Substitutions in a minibinder against a DUF35 domain-containing protein

The target was a DUF35 domain-containing protein from the archaeal family Sulfolobaceae, and the sequence used may represent a single domain of it. The site spanned a group of strands, a helix and the surrounding loops. Every structure and binding outcome described here was computed, and none was measured.

Target sequence: MDGIPLLFKYSVPDKLYEKFWEGLKKGEIYTTKCKKCNTLYYPPRKDCEKCMSSDMEWVKLSNEGILMTYSIVKQKPQGFENYSDYTVGIARNSDGANLMCWVKGEAKVGKKVRLTTDGQRVICEVIK

The starting design was a minibinder of 63 residues in three helices: GEYAEMRREFIIILAQLLQQARERGNKELIRIVAEQFLNWFAFFGGFDSEEYREARRFFEEIQ

Structure prediction before any mutation:
């Protein structure tokens, strides 16, 4: 199917997110920000839905945040019945991004967290 | 590949957070969780997918 280049070009697998995944492996959280309107996205995206620009820049997120909400997962979905209970949440970091994370430590709304990673997931480590 | 399994895990977790926010009746938290759900859904499935458009319509209805 060489005759429909627009469809193939627009459906090319997104290697643009490689910086995000490689960043996590290095213990760093990268995302994208619109250069025109400064809207910060998380997770990263390659275009801005507010101003329709594709002029995005990669930025490193601050690892300081506040836990906005959390839930202890006790009712496992089908296929996860043997998993131990775990805590998930959303932190708002000092750059203003909201990040889904796995919470380690005593989860309580409003607690300070440090945003770390295990190489695949963002971890919210509660600061005592 | 490996992103398909991560997609399922992320979506399940975000659905749990969304259910909790709705049970508490906290509109700001519902919005925050719904935006995270939508963004991760699009990240794994594409911003021009029918699943993304369906999810976006759903979240517009609960705002």

In the starting model, the binder's first helix lay mainly along the target strands, its second ran from those strands toward target P43 and W21, and its third reached target E49. Each round made a substitution in the running best, initially the starting design, and compared the two. All substitutions refer to the binder.

Round 1 tested E9K in the first helix, and predicted binding was weaker. The glutamate had rested against target W102 and formed a salt bridge with target R121, whereas the lysine found no stable partner. The binder also shifted, losing hydrogen bonds to target S71 and the Y42 backbone. Reversing the charge probably replaced attraction to the arginine with repulsion.

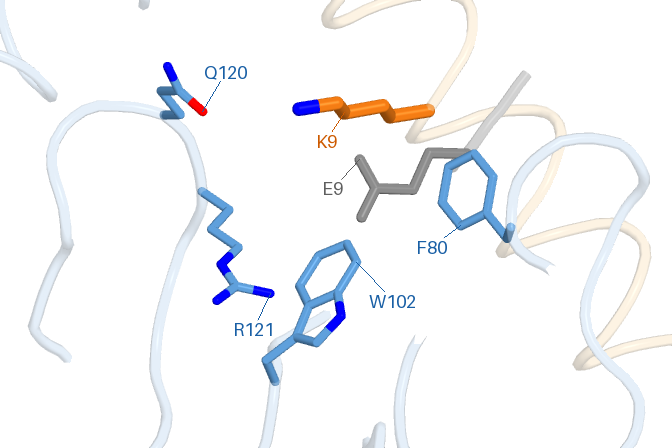
Binder E9K with target W102 and R121, showing the old side chain in gray, the new one in orange and target residues in blue. Here and below, any dashes link polar atoms that lie close in one sampled model; some don't hold up in repeat predictions, and the text doesn't count them.

In round 2, F44M in the second helix ranked lower. The phenylalanine had touched target W21, while the methionine lay against target Y10 instead. A flexible side chain may have been a poor exchange for an aromatic ring beside the tryptophan.

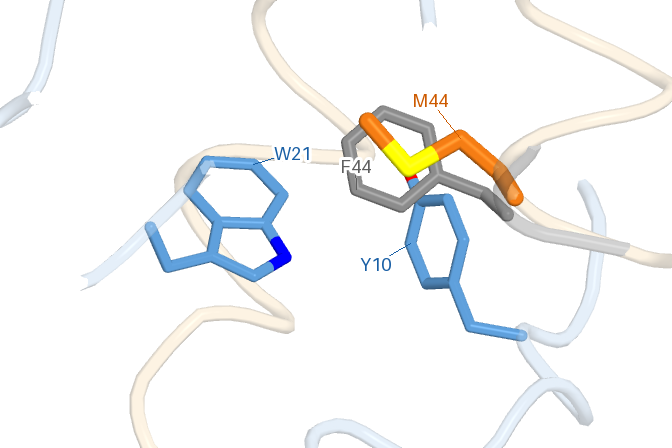
Binder F44M with target Y10 and W21.

Round 3 introduced Q36Y, also in the second helix, and the variant was predicted to bind far worse. The glutamine had hydrogen-bonded to the target backbone at Y42, N98 and M100. Tyrosine lay against those residues and target L99, but kept only the bond to M100 and lost contact with target I90. Binder W40 also parted from target Y42. The glutamine amide can donate and accept hydrogen bonds through separate atoms, and it likely suited this exposed backbone better than a bulky ring with one hydroxyl.

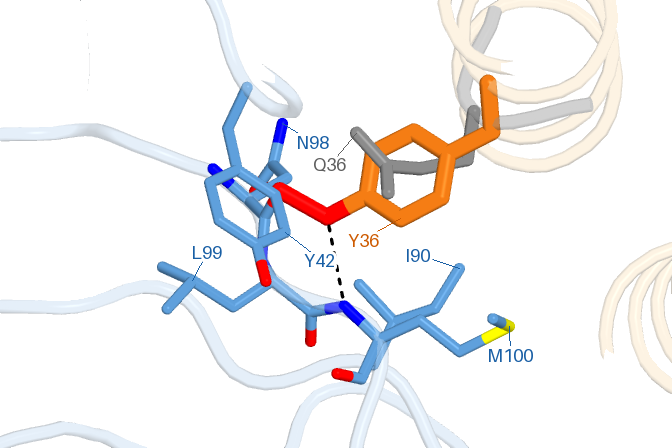
Binder Q36Y with target Y42, I90, N98, L99 and M100.

I13D, in round 4, left predicted binding about the same. This first-helix isoleucine had sat against target Y86, V88 and W102. Aspartate stayed beside Y86 and V88 and hydrogen-bonded to Y86 and W102, although binder E9 and F10 lost contact with that tryptophan. Tyrosine and tryptophan both carry hydrogen-bond donors, which may have offset the cost of placing a charge on a largely nonpolar surface. Like other ties, it was not carried forward.

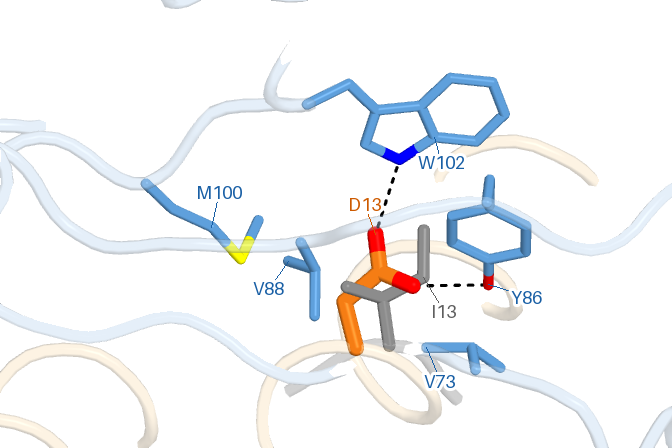
Binder I13D with target Y86, V88 and W102.

Round 5 tried F43M in the second helix, with no appreciable change in rank. The phenylalanine had occupied a patch formed by target Y17, F20, W21, P43 and P44, and methionine reached all of these except P43. Elsewhere, binder N39 gained hydrogen bonds to target R45 and the Y42 backbone, while binder I32 and V33 lost contact with target I90. A large nonpolar side chain seemed sufficient here even without a ring.

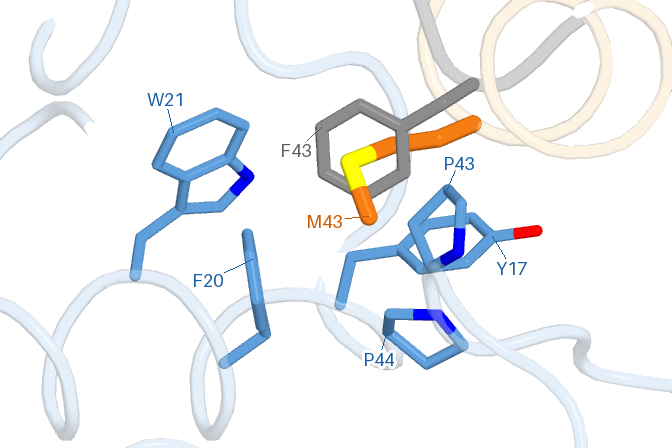
Binder F43M with target Y17, F20, W21, P43 and P44.

In round 6, I12Y in the first helix was expected neither to help nor to hurt. Isoleucine had contacted target P77 and F80, and tyrosine leaned on target Q75 instead. The hydrogen bond from binder Q16 to target S71 also disappeared. The target loop appeared to offer alternative resting places of similar value.

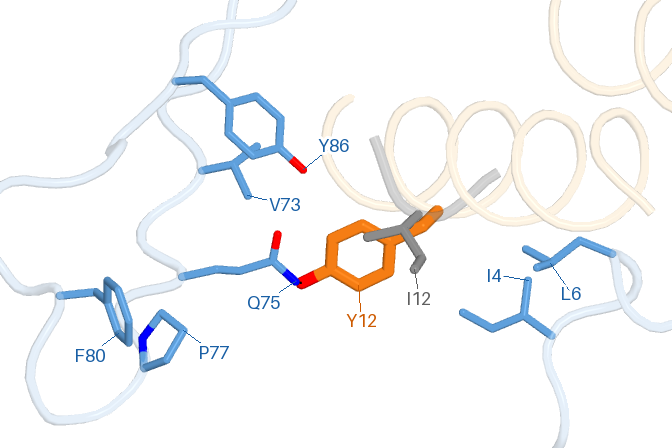
Binder I12Y with target Q75, P77 and F80.

Round 7 made L17G in the first helix and weakened predicted binding. The leucine had nestled among target Y70, S71, V88, G89 and I90, and glycine maintained none of those contacts. Nearby, binder Q16 and Q20 lost their hydrogen bonds to target S71 and the Y70 backbone, respectively. Removing the side chain probably deprived the helix of a hydrophobic anchor on the strands, and the flexibility of glycine may have added to the cost.

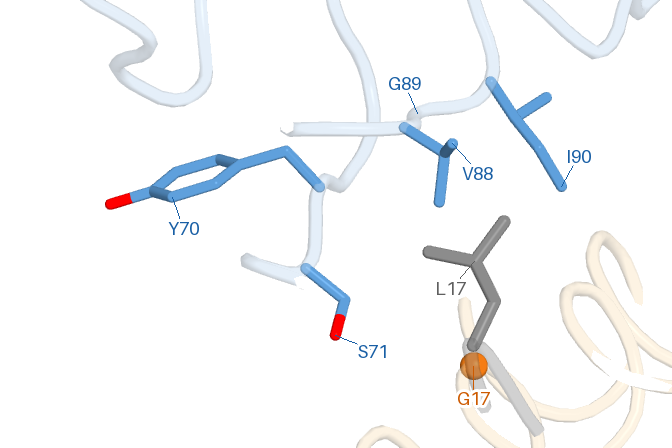
Binder L17G with target Y70, S71, V88, G89 and I90.

The L29M variant of round 8 ranked about level with the running best. Leucine at this second-helix position had touched target T69, and methionine reached both T69 and M68. The longer reach brought no evident benefit, suggesting that extra side-chain contact here was worth little.

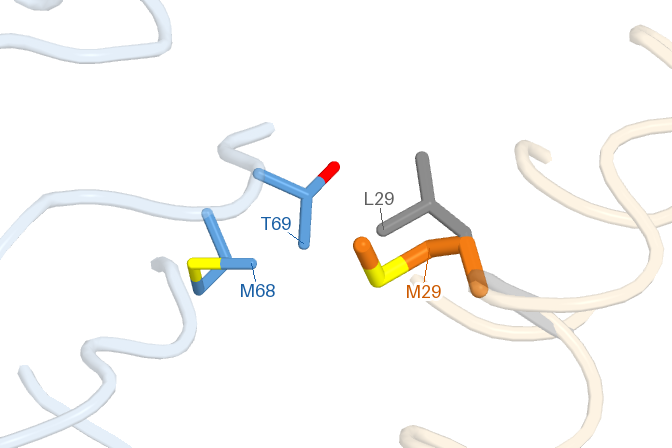
Binder L29M with target M68 and T69.

Round 9 tested I13V, and predicted binding was essentially unchanged. The shorter valine kept target V88, gave up target Y86 and W102, and met target M100. This broad surface apparently accommodated a smaller nonpolar residue through a different set of contacts.

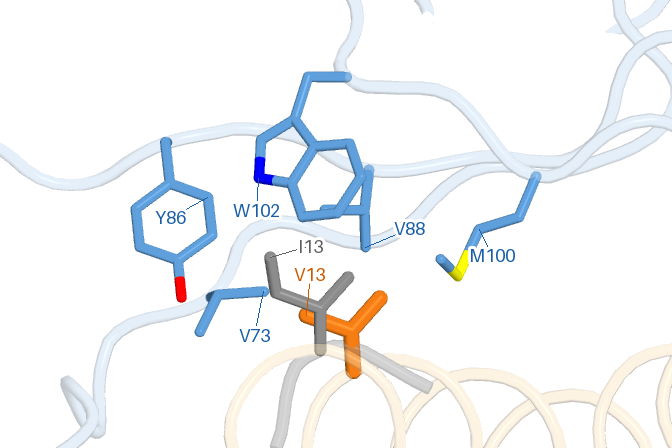
Binder I13V with target Y86, V88, M100 and W102.

In round 10, N39L in the second helix made little difference to the ranking. Leucine lay against target P43 as asparagine had, while binder I12 lost contact with target P77. The more hydrophobic side chain found no additional partner, which may explain why it offered no advantage.

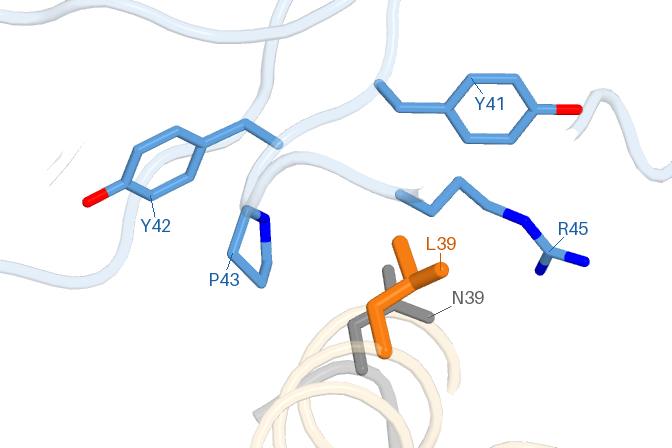
Binder N39L with target Y42, P43 and R45.

Round 11 introduced F43K, and predicted binding was far weaker. The variant could not be placed reliably on the target, so its contacts were unknown. The phenylalanine had been surrounded by target Y17, F20, W21, P43 and P44. Since methionine had been tolerated, the likely problem was the charge of lysine among aromatic and proline rings, more than the loss of the phenyl group.

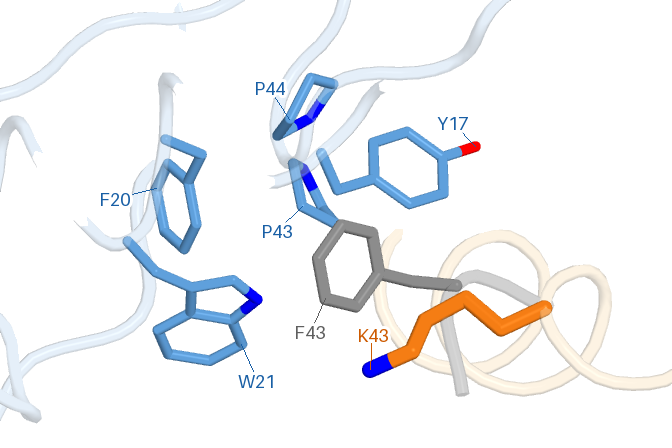
Binder F43K laid onto the earlier design's pose, with target Y17, F20, W21, P43 and P44.

With I13M in round 12, the design was predicted to bind about as well as before. Methionine preserved the isoleucine's contacts with target Y86, V88 and W102. Other binder residues picked up target M1, F8 and D14, while binder Q16 lost its hydrogen bond to target S71. Together with aspartate and valine, this result pointed to a permissive position.

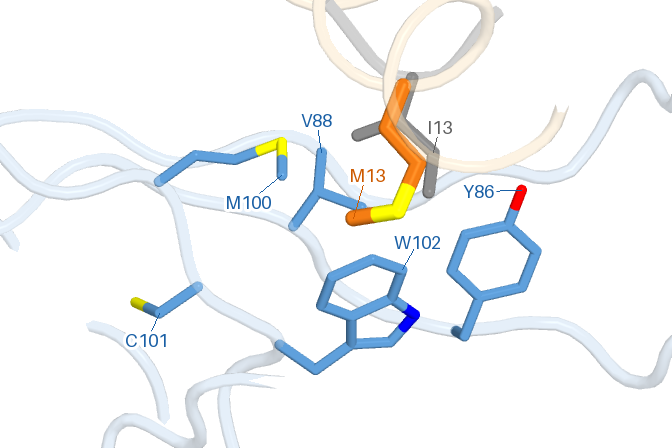
Binder I13M with target Y86, V88, M100 and W102.

Round 13 tried Q16R in the first helix, and the rank held roughly steady. Glutamine had hydrogen-bonded to target S71 and touched target V73, whereas the longer arginine bonded to the backbone of target Q75. One polar attachment seemed to have replaced another at little net cost. The starting design remained the running best.

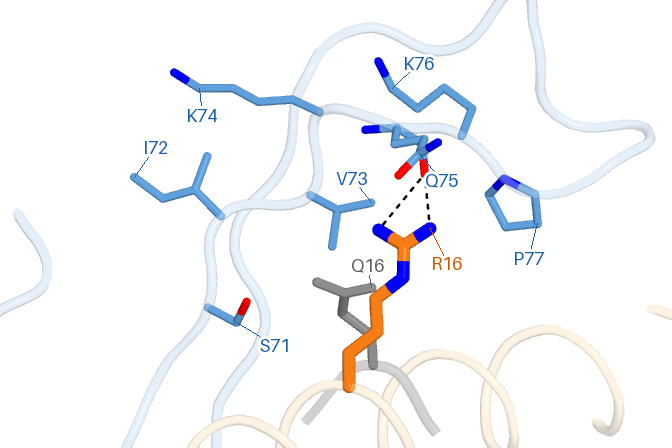
Binder Q16R with target S71, V73 and Q75.

In round 14, L29A gave stronger predicted binding and became the running best. Alanine still touched target T69, but the binder settled into a different position. Binder R24 now lay against target Y70 and hydrogen-bonded to its backbone, a bond previously made by binder Q20, and binder I32 reached target M68. The contact between binder M6 and target Q120 was lost, as was the bond between binder Q16 and target S71. Because methionine had brought no gain, a plausible reading was that a small side chain left room for the helices to sit more favorably on the strands.

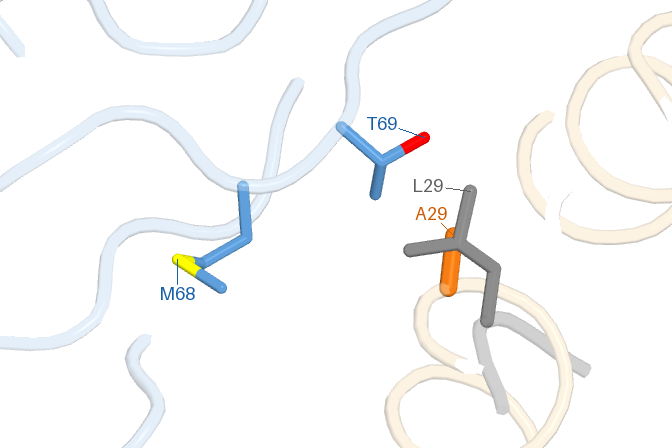
Binder L29A with target M68 and T69.

Round 15 added Q16S, and the resulting L29A+Q16S design ranked higher, taking over as the running best. In the L29A model, the glutamine had touched target V73 and bonded to the backbone of target Q75. Serine instead engaged target S71 through both backbone and side-chain hydrogen bonding, and binder E9 gained contact with target L7. A short hydroxyl side chain probably matched the distance to this strand better than a long one. Serine was tested only alongside A29, so its benefit may have depended on that substitution.

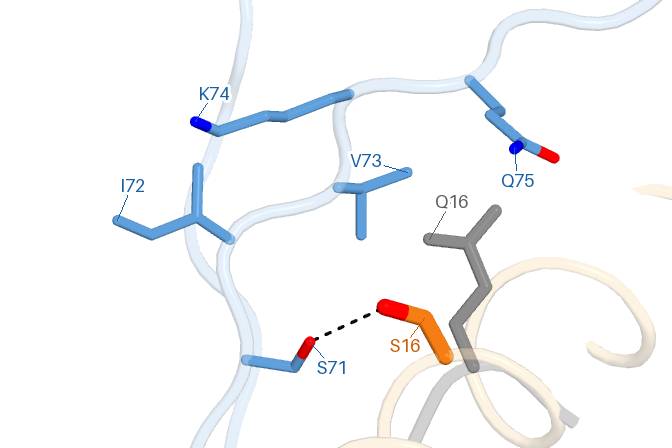
Binder Q16S with target S71, V73 and Q75.

M6E, made in the first helix of L29A+Q16S in round 16, was expected to hurt binding and was not kept. Methionine had lain against target Y10 and W21, while glutamate made no lasting contact. Binder E5 and E9 also came away from target F8, and E9 from target L7, although binder Q36 regained a bond to the target Y42 backbone. A carboxylate was probably ill suited to the aromatic surface that methionine had covered.

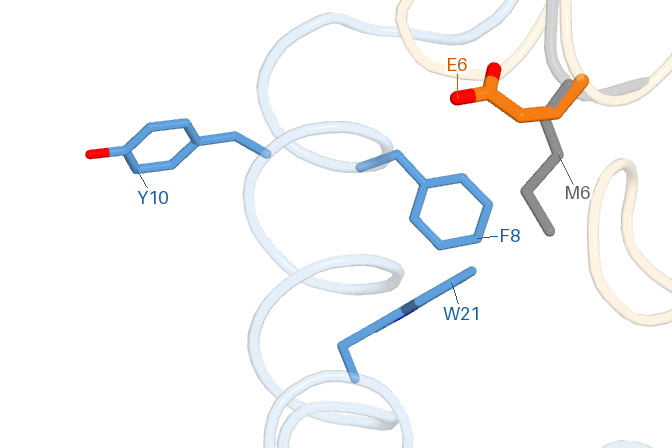
Binder M6E with target F8, Y10 and W21.

Round 17 tested F10L in the first helix, which ranked about the same as the running best. The phenylalanine had contacted target Y10, M100 and W102, but leucine only grazed M100. Contacts from binder E5 and E9 to target F8, and from binder M6 to target W21, also lapsed. New ones from binder E9 to target I4 and L6, and from binder I12 to target Q75, may have compensated.

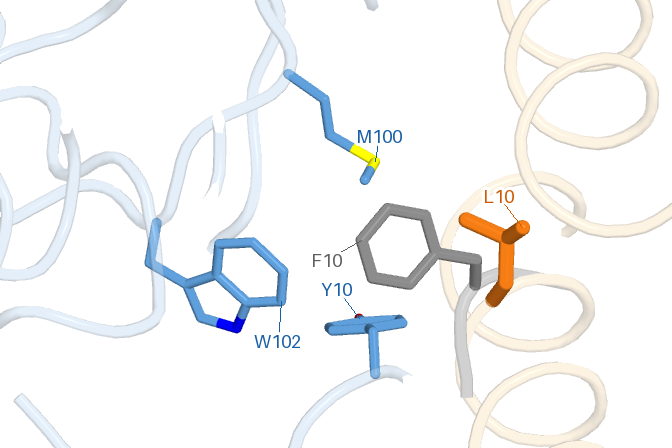
Binder F10L with target Y10, M100 and W102.

In round 18, the N26D variant was predicted to bind worse. This position lay in the loop between the first two helices, where asparagine and aspartate alike only brushed target M68. Contacts along the first helix rearranged, with losses at target F8 and W21, but the same losses had accompanied F10L without a penalty. The contacts therefore did not explain the result.

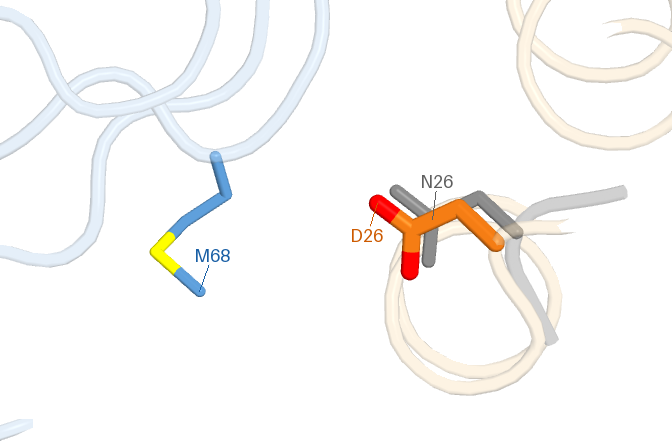
Binder N26D with target M68.

The best design overall was L29A+Q16S, which ranked far higher than the starting design and had a confidently predicted interface.

Final sequence: GEYAEMRREFIIILASLLQQARERGNKEAIRIVAEQFLNWFAFFGGFDSEEYREARRFFEEIQ

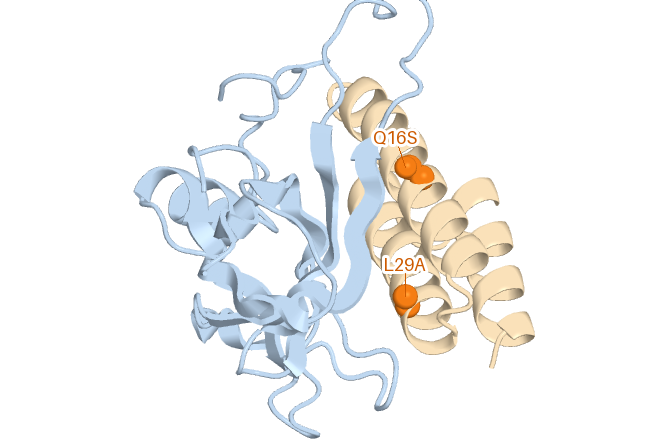
The whole final complex, with the target in pale blue, the binder in pale orange and the side chains of binder S16 and A29 as orange spheres.

Taken together, the predictions favored a binder with hydrophobic anchors on both the target strands and the neighboring aromatic patch. Binder L17 covered the strands around target Y70, V88 and I90. Binder position 43 called for a large nonpolar residue, phenylalanine or methionine, against target Y17, F20, W21 and P44, while binder M6 covered target Y10 and W21. Phenylalanine was also preferred to methionine at binder position 44 in the starting design, although it was not part of the final interface. The favored polar residues on the binder were glutamate at 9 opposite target R121, glutamine at 36 against the target backbone around N98, and, with a small alanine at 29 beside target T69, serine at 16 bonded to target S71.

Binder positions 10, 12, 13 and 39 accepted the replacements tried without improving. On the binder, the predictions argued against lysine at 9, a charged residue at the nonpolar positions 6 and 43, glycine at 17, a bulky ring at 36 and, for unclear reasons, aspartate at 26.